# Reading the Interface Between a Minibinder and Ribonuclease VapC

Let us begin with a tyrosine. It sat on a helix of our target, ribonuclease VapC, amid a strip of nonpolar side chains bordered by glutamates and arginines. Across it lay a minibinder of 68 residues, folded into three helices.

Here is the target: MLLDSNIIIYAAQAEHPQIRDFISEHDIAVSALSYVEVLGYHQLTEESRLYFEEFFRIVEVFPISQAVLDRAVALRQTRRMTLGDAIIAATALVYDMALVTRNIEDFQWIGELTLVNPFDAEET

And here is the starting binder: SEELRRLLARQFATVHEVRGAMEKTPRMRRLLLRLLFFVLESFFAEDGNSEEPFQRAVAGVLEADRNQ

Backbone model:
């Protein structure tokens, strides 16, 4: 399962133990885009940076390959998407993975993409 | 306090050392993530709340991501 960047961030918040449980129970991966979005935040504390660095060292990080770029281009040609959403969805499609997100509505128009909302335990 | 911050940073460094000694299989990744989350959660249990600088930084990352 591929995590969107928000899920990675939610897992670090005290109030979301259920997200940490979800991640611990599945084989998860992330996009290299999420590495930049999370670790690139200019106001990370030393402790939060060390935490996120270790997180990204543990999980599988998929590159933004040419195949991912080509698929993201095709998605954006079909419907308005942010660059981030297009790259994340394209990565999940290229690597044949379910996308884990809280924002199902942003991706549900992509018929080939399996979506999981870990905040909705009844569907998982 | 500064001494508490050093202790917690050392605990995350301990996870790094354990990870370096283990093969990266799916099962080992799940075990390492459980260890990382255990360390993180012990952080919350000491003095952590929404005012804690770690949690403030995490909230800031989330806000920056949402505004893109």
């Amino acid at each position: 399962m591929l995590l969107d960047s928000n899920i990675i961030i939610y897992a670090a918040q005290a109030e979301h133990p259920q997200i940490r449980d979800f991640i611990s129970e599945h084989d998860i991966a992330v996009s290299a885009l999420s590495y930049v979005e999370v670790l690139g935040y200019h106001q990370l504390t030393e402790e939060s940076r060390l935490y996120f660095e270790e997180f990204f060292r543990i999980v599988e990080v998929f590159p933004i390959s040419q195949a991912v770029l080509d698929r993201a281009v095709a998605l954006r040609q079909t419907r308005r998407m942010t660059l981030g959403d297009a790259i994340i969805a394209a990565t999940a499609l290229v690597y044949d993975m379910a996308l884990v997100t809280r924002n199902i509505e942003d991706f549900q128009w992509i018929g080939e993409l399996t979506l999981v909302n870990p905040f909705d335990a009844e569907e998982t | 306090s500064e001494e508490l911050r050093r202790l917690l940073a050392r605990q995350f460094a301990t996870v790094h050392e354990v990870r370096g000694a283990m093969e990266k299989t799916p099962r080992m990744r799940r075990l390492l993530l459980r260890l990382l989350f255990f360390v993180l959660e012990s952080f919350f249990a000491e003095d952590g709340n929404s005012e804690e600088p770690f949690q403030r930084a995490v909230a800031g990352v989330l806000e920056a991501d949402r505004n893109q």

Plausible as they may seem, the structures and binding effects I describe were all computed, not measured. Each candidate was made from, and compared with, the best design up to that point, which I will call the reference.

## The end of helix 2

The first candidate combined p.Glu41Asp and p.Phe44Arg, and predicted binding was reduced. Binder Asp41 kept the salt bridge to target Arg20, though not the glutamate's packing. Phe44 had rested against target Gln13 and Ala14, whereas arginine touched Ala14 and hydrogen-bonded to the backbone of Ala12. Elsewhere, helix 1 gained contacts with target Glu47, and binder Phe54 left the target surface. This pair alone could not tell us which substitution was responsible.

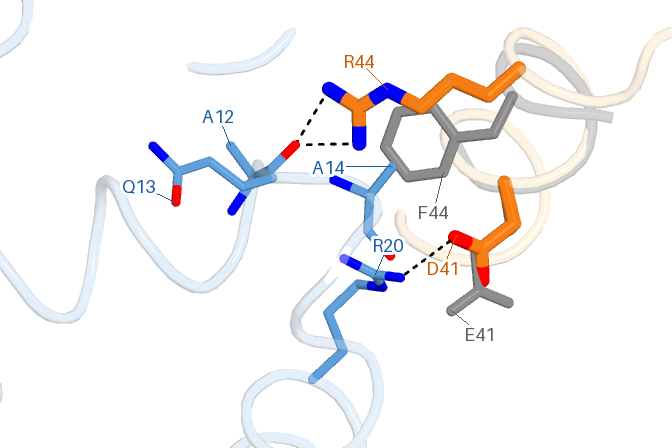
The substitutions p.Phe44Arg and p.Glu41Asp, with old side chains in gray, new ones in orange, and target Ala12, Gln13, Ala14 and Arg20 in blue. These views use one predicted model apiece and draw its polar contacts as dashes; the text goes by what most predictions agree on, which may be fewer bonds.

With p.Glu41Asp alone, predicted binding was unchanged. The shorter acid again gave up packing but still paired with target Arg20. That pointed to Arg44, alone or in combination, as the likely liability in the first candidate. The starting design remained the reference.

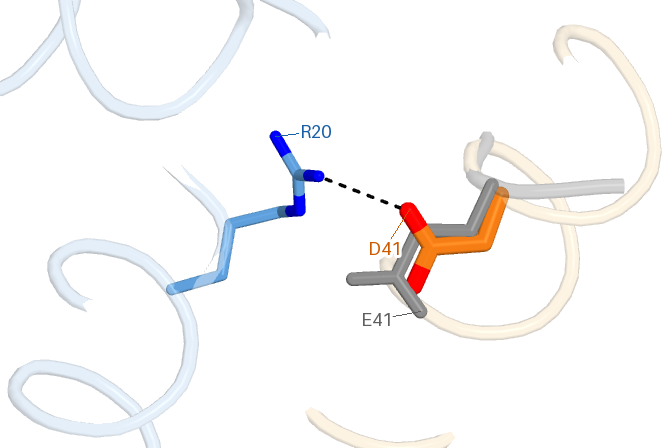
Binder p.Glu41Asp beside target Arg20.

## Helices 1 and 3

Next came p.Leu8Phe with p.Arg19Ile, both in helix 1, and the candidate ranked higher. Leu8 had lacked a steady partner, while the larger phenylalanine reached target Glu47. Arg19 had formed a salt bridge with target Glu54, but it also held a positive charge close to target Arg57. Isoleucine lay against Glu54, Arg57 and Ile58 with no charge at all. Relief of that repulsion may have outweighed the lost bridge, although this comparison did not separate the substitutions. Both went into the new reference.

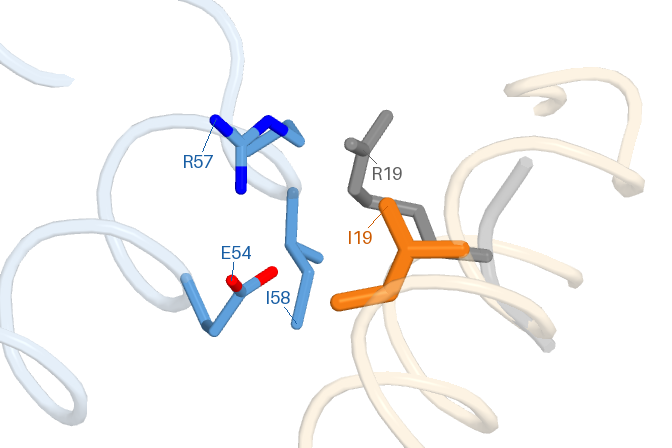
Binder p.Arg19Ile among target Glu54, Arg57 and Ile58.

In helix 3, p.Asp65Phe had a neutral predicted effect. The aspartate had touched target Ile9 and sat near the like charge of Glu37. Phenylalanine removed that pairing and spread across target Ser5, Asn6, Ile9 and Glu37. The contacts did not explain why this brought no benefit, and the substitution was not kept.

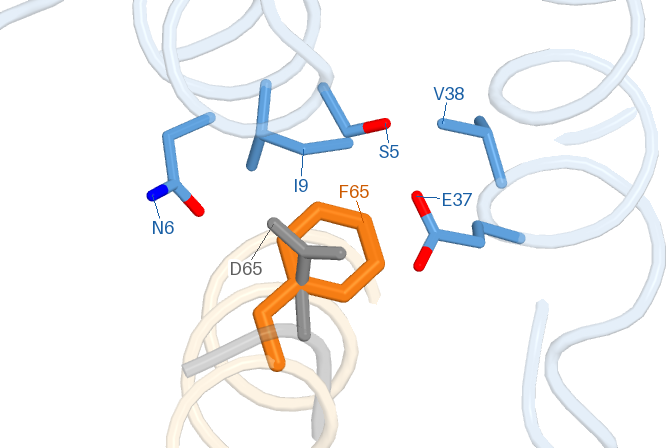
Binder p.Asp65Phe with target Ser5, Asn6, Ile9, Glu37 and Val38.

The pair p.His16Phe and p.Phe54Asp was strongly disfavored by the calculation. Binder His16 had hydrogen-bonded to target Glu54 and Arg57; phenylalanine, unable to do so, leaned on Glu54 and Ile58. Binder Phe54, in helix 3, had covered target Glu47, Ser48 and Tyr51, but aspartate found no lasting contact. The whole binder shifted, and helix 1 lost its hold on target Glu47 and Leu50. The missing hydrogen bonds, an acid replacing a ring near Glu47, or both could have been to blame.

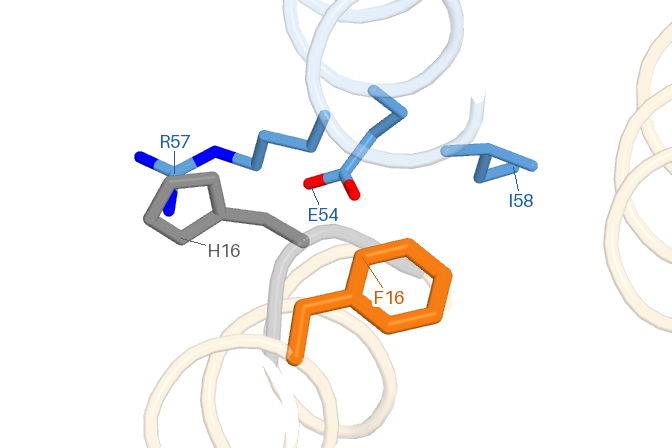
Binder p.His16Phe near target Glu54, Arg57 and Ile58, with the old binder laid onto the new pose.

## Around the tyrosine, and out to a loop

Combining p.Leu40Val with p.Val58Leu left the ranking about where it was. In helix 2, Leu40 had spanned target Ala12 and our tyrosine, Tyr51, while the shorter valine reached only the tyrosine. In helix 3, Val58 had met target Ala12, Gln13 and Phe52, and leucine held none of these. Those contacts appeared dispensable here, or were offset by small gains elsewhere. Neither substitution was retained.

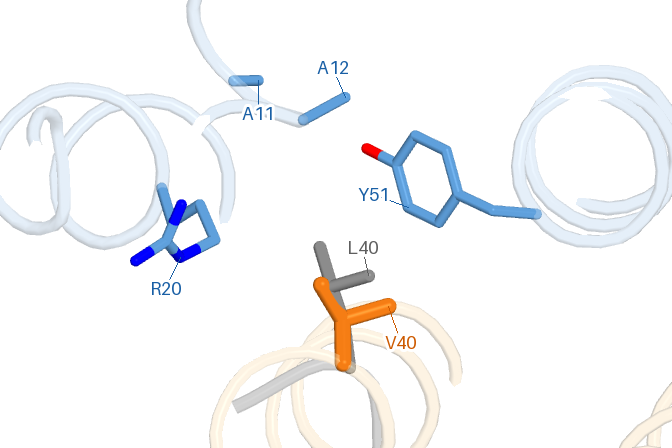
Binder p.Leu40Val facing target Ala11, Ala12, Arg20 and Tyr51.

For p.Glu46Gly, in the loop after helix 2, the predicted effect was large and positive. Neither glutamate nor glycine had a steady contact with the target, so the contacts offered no explanation. Glycine can adopt backbone angles that other residues find costly, and perhaps that eased the turn. Removing a negative charge might also have suited this acidic target. Both ideas were conjecture, but the candidate became the reference.

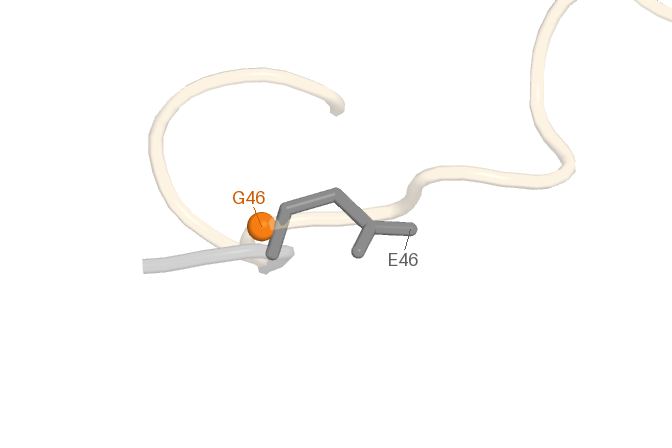
Binder p.Glu46Gly, with no target residue near enough to be drawn.

Back in helix 1, p.Phe12Leu was favored by the calculation. Both side chains nestled against target Leu50 and Tyr51, and the only contact that changed was the loss of one between binder Ile19 and target Glu54. My inference is that leucine fitted the same nonpolar patch more comfortably than a bulky, rigid ring. Leu12 was carried forward.

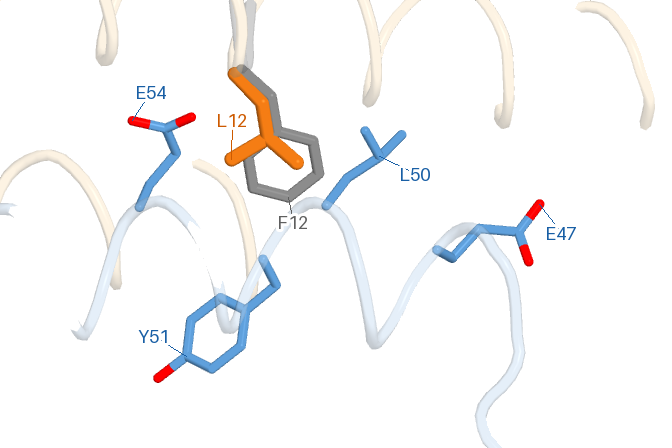
Binder p.Phe12Leu against target Glu47, Leu50, Tyr51 and Glu54.

## The nonpolar pocket and its charged rim

Predicted binding was unchanged by p.Leu33Ile. From helix 2, Leu33 had reached into a pocket formed by target Ile28, Phe55, Ile58 and Val59. Isoleucine, which branches closer to the backbone, lost Ile28 but kept the rest. That was apparently enough to match leucine, which stayed in the reference.

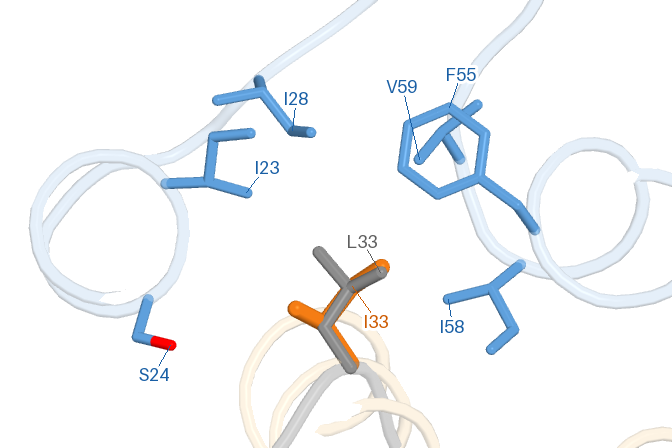
Binder p.Leu33Ile with target residues including Ile28, Phe55, Ile58 and Val59.

A candidate carrying p.Leu33Phe and p.Glu41Lys ranked level with the reference. The ring at position 33 traded target Ile28 for Ile23 and remained in the pocket. Lys41 lost the salt bridge to target Arg20 and found no other partner. The pocket seemed accommodating and the bridge optional, although a gain at one position could have hidden a loss at the other.

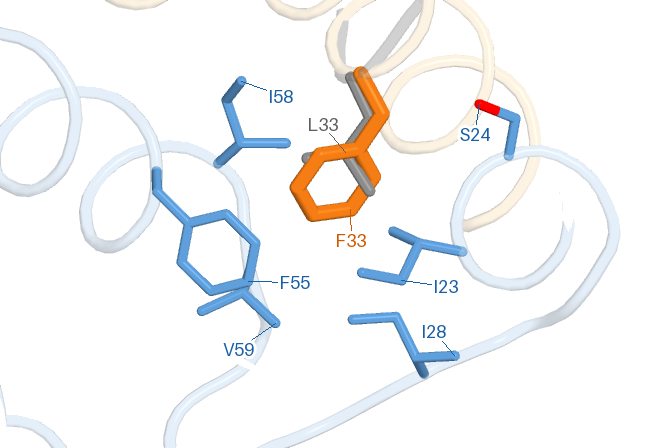
Binder p.Leu33Phe with target Ile23, Ser24, Ile28, Phe55, Ile58 and Val59.

Near the start of helix 2, p.Arg30Lys was expected neither to help nor to hurt. Arginine had lain against target His26 and formed a salt bridge with Asp27. Lysine did both, adding some packing against Asp27, so either long, positively charged side chain seemed to serve.

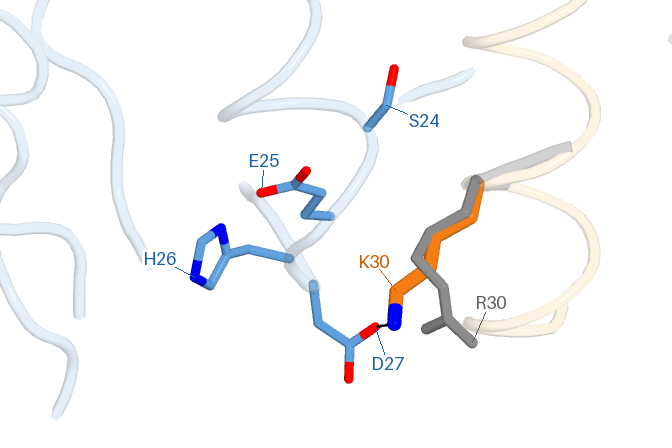
Binder p.Arg30Lys alongside target Ser24, Glu25, His26 and Asp27.

Across in helix 1, p.His16Arg made no appreciable difference to predicted binding. Arginine stayed in touch with target Glu54 and Arg57, but lost histidine's hydrogen bond to Glu54 and brought its charge close to Arg57. Attraction to the nearby acids may have balanced that repulsion. The reference kept its histidine.

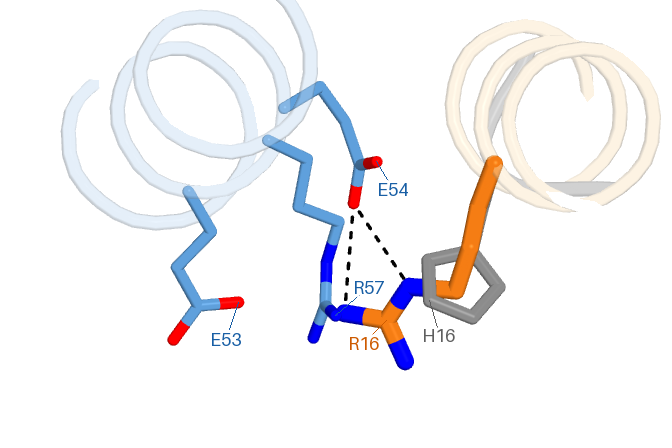
Binder p.His16Arg opposite target Glu53, Glu54 and Arg57.

## The aromatic face of helix 2

With p.Phe44Gln, the predicted effect was neutral. Phenylalanine had covered target Ala12, Gln13 and Ala14; glutamine touched Ala14 and hydrogen-bonded to the Ala12 backbone. Recall that arginine had made these same contacts in the first candidate. Its charge or length therefore looked a likelier problem than the loss of the ring, though the surrounding binder had changed since then.

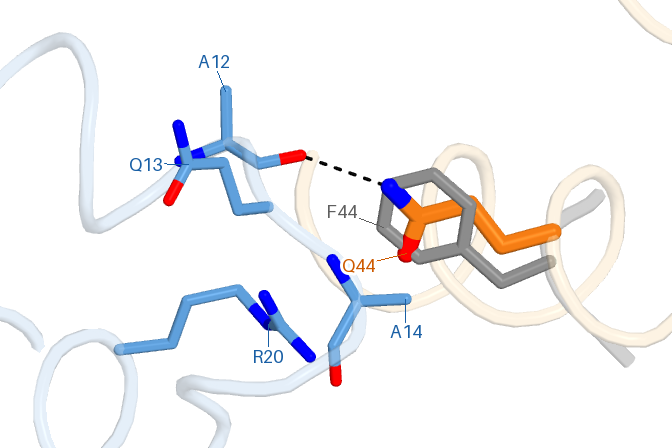
Binder p.Phe44Gln next to target Ala12, Gln13, Ala14 and Arg20.

The substitution p.Phe37Trp was neither favored nor disfavored by the calculation. Phe37 already contacted target Arg20, Ile23 and Tyr51. Tryptophan preserved those contacts, extended to Ser24 and added a hydrogen bond to Tyr51. Meanwhile binder Leu12 lost touch with that tyrosine, which may have offset any gain.

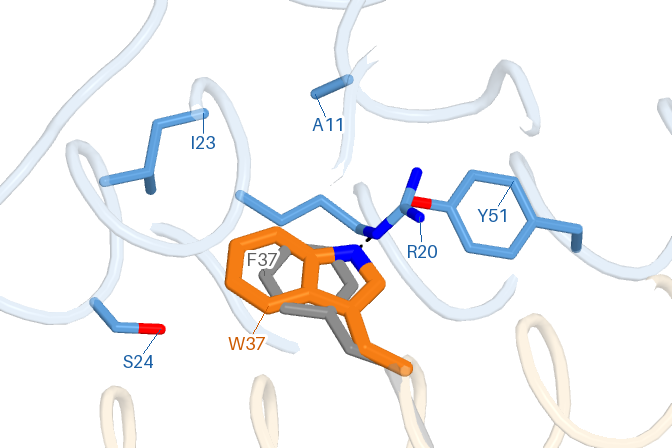
Binder p.Phe37Trp amid target Ala11, Arg20, Ile23, Ser24 and Tyr51.

Then came p.Phe44Leu, which ranked about the same as the reference. Of the target stretch from Ala12 to Ala14 that the ring had covered, leucine reached only Ala14. Together with the glutamine result, this suggested that position 44 accepted quite different uncharged side chains. The reference stayed as it was.

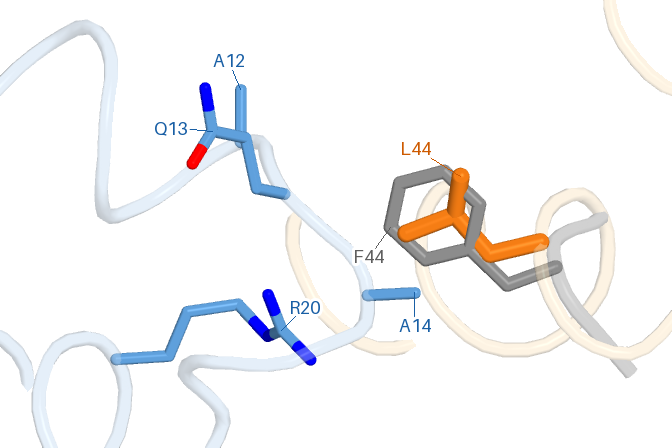
Binder p.Phe44Leu beside target Ala12, Gln13, Ala14 and Arg20.

## Where helices 1 and 2 meet the target helix

Together, p.Leu12Ile and p.Leu36Trp were expected to hurt binding severely. Leu12 had rested on target Leu50 and Tyr51, but isoleucine maintained no contact. Leu36 had sat among target Tyr51, Glu54, Phe55 and Ile58; tryptophan lost Phe55, despite gaining a hydrogen bond to the Tyr51 backbone. Binder Phe8 also came away from target Glu47. The large indole may have wedged the surfaces apart, or isoleucine's branching may have suited position 12 poorly. Neither was tested alone.

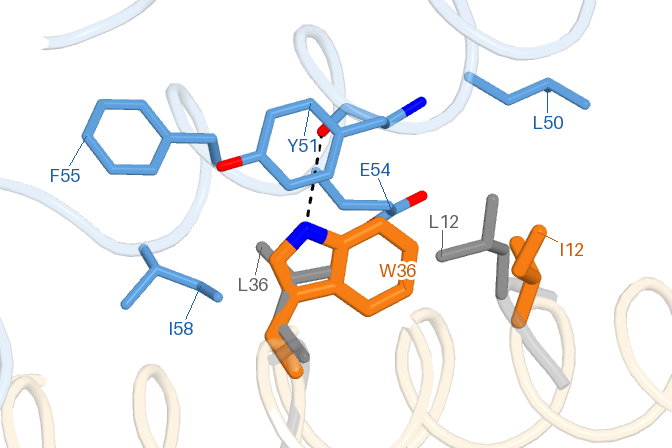
Binder p.Leu36Trp and p.Leu12Ile with target Leu50, Tyr51, Glu54, Phe55 and Ile58.

Pairing p.Phe8Leu with p.His16Arg left predicted binding unchanged, and neither was kept. Leucine now touched target Glu47, as the ring had, while Arg16 again gave up the hydrogen bond to target Glu54 and sat near Arg57. Since p.His16Arg alone had been neutral, the ring at position 8 seemed unnecessary here. That hinted, indirectly, that p.Arg19Ile had supplied the earlier gain.

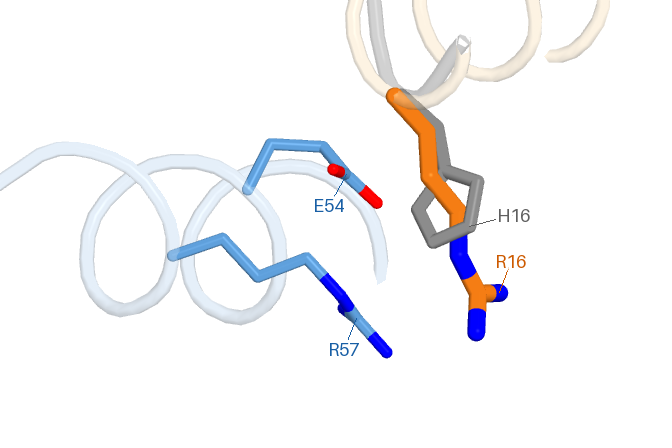
Binder p.His16Arg with target Glu54 and Arg57.

## The interface as a whole

The best design overall carried p.Leu8Phe, p.Phe12Leu, p.Arg19Ile and p.Glu46Gly. It ranked far higher than the start, and its interface was predicted with confidence.

Here is its sequence: SEELRRLFARQLATVHEVIGAMEKTPRMRRLLLRLLFFVLESFFAGDGNSEEPFQRAVAGVLEADRNQ

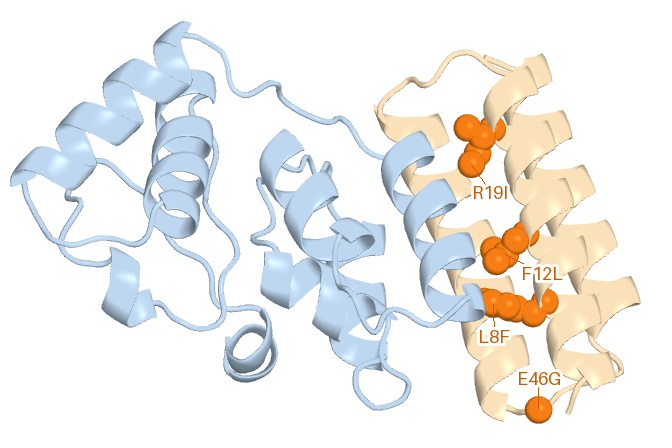
The whole final complex, with the target in pale blue, the binder in pale orange, and side chains that differ from the start as orange spheres.

So what did this target want from a binder? In the final model, helices 1 and 2 carried the interface, and helix 3 no longer made steady contact. The predictions favored a nonpolar center, with binder Leu12, Leu36, Phe37 and Leu40 surrounding target Tyr51, and binder Ile19, Leu32 and Leu33 gathered around target Ile58. Leucine was preferred to phenylalanine at position 12, while positions 33 and 37 tolerated other hydrophobic side chains.

At the rim, binder Arg5, Arg30 and Glu41 paired with target Glu47, Asp27 and Arg20, respectively, and binder His16 hydrogen-bonded to target Glu54. Substitutions that preserved the charge at positions 30 and 41 were neutral, and extra contacts were no guarantee of a higher rank. The predictions leaned toward uncharged side chains at positions 19 and 44, and strongly favored glycine over glutamate at loop position 46, outside the contact surface.

As for what to avoid, the predictions argued against arginine at position 44, by inference, and most strongly against two combinations that pulled helix 1 from its contacts: Phe16 with Asp54, and Ile12 with Trp36.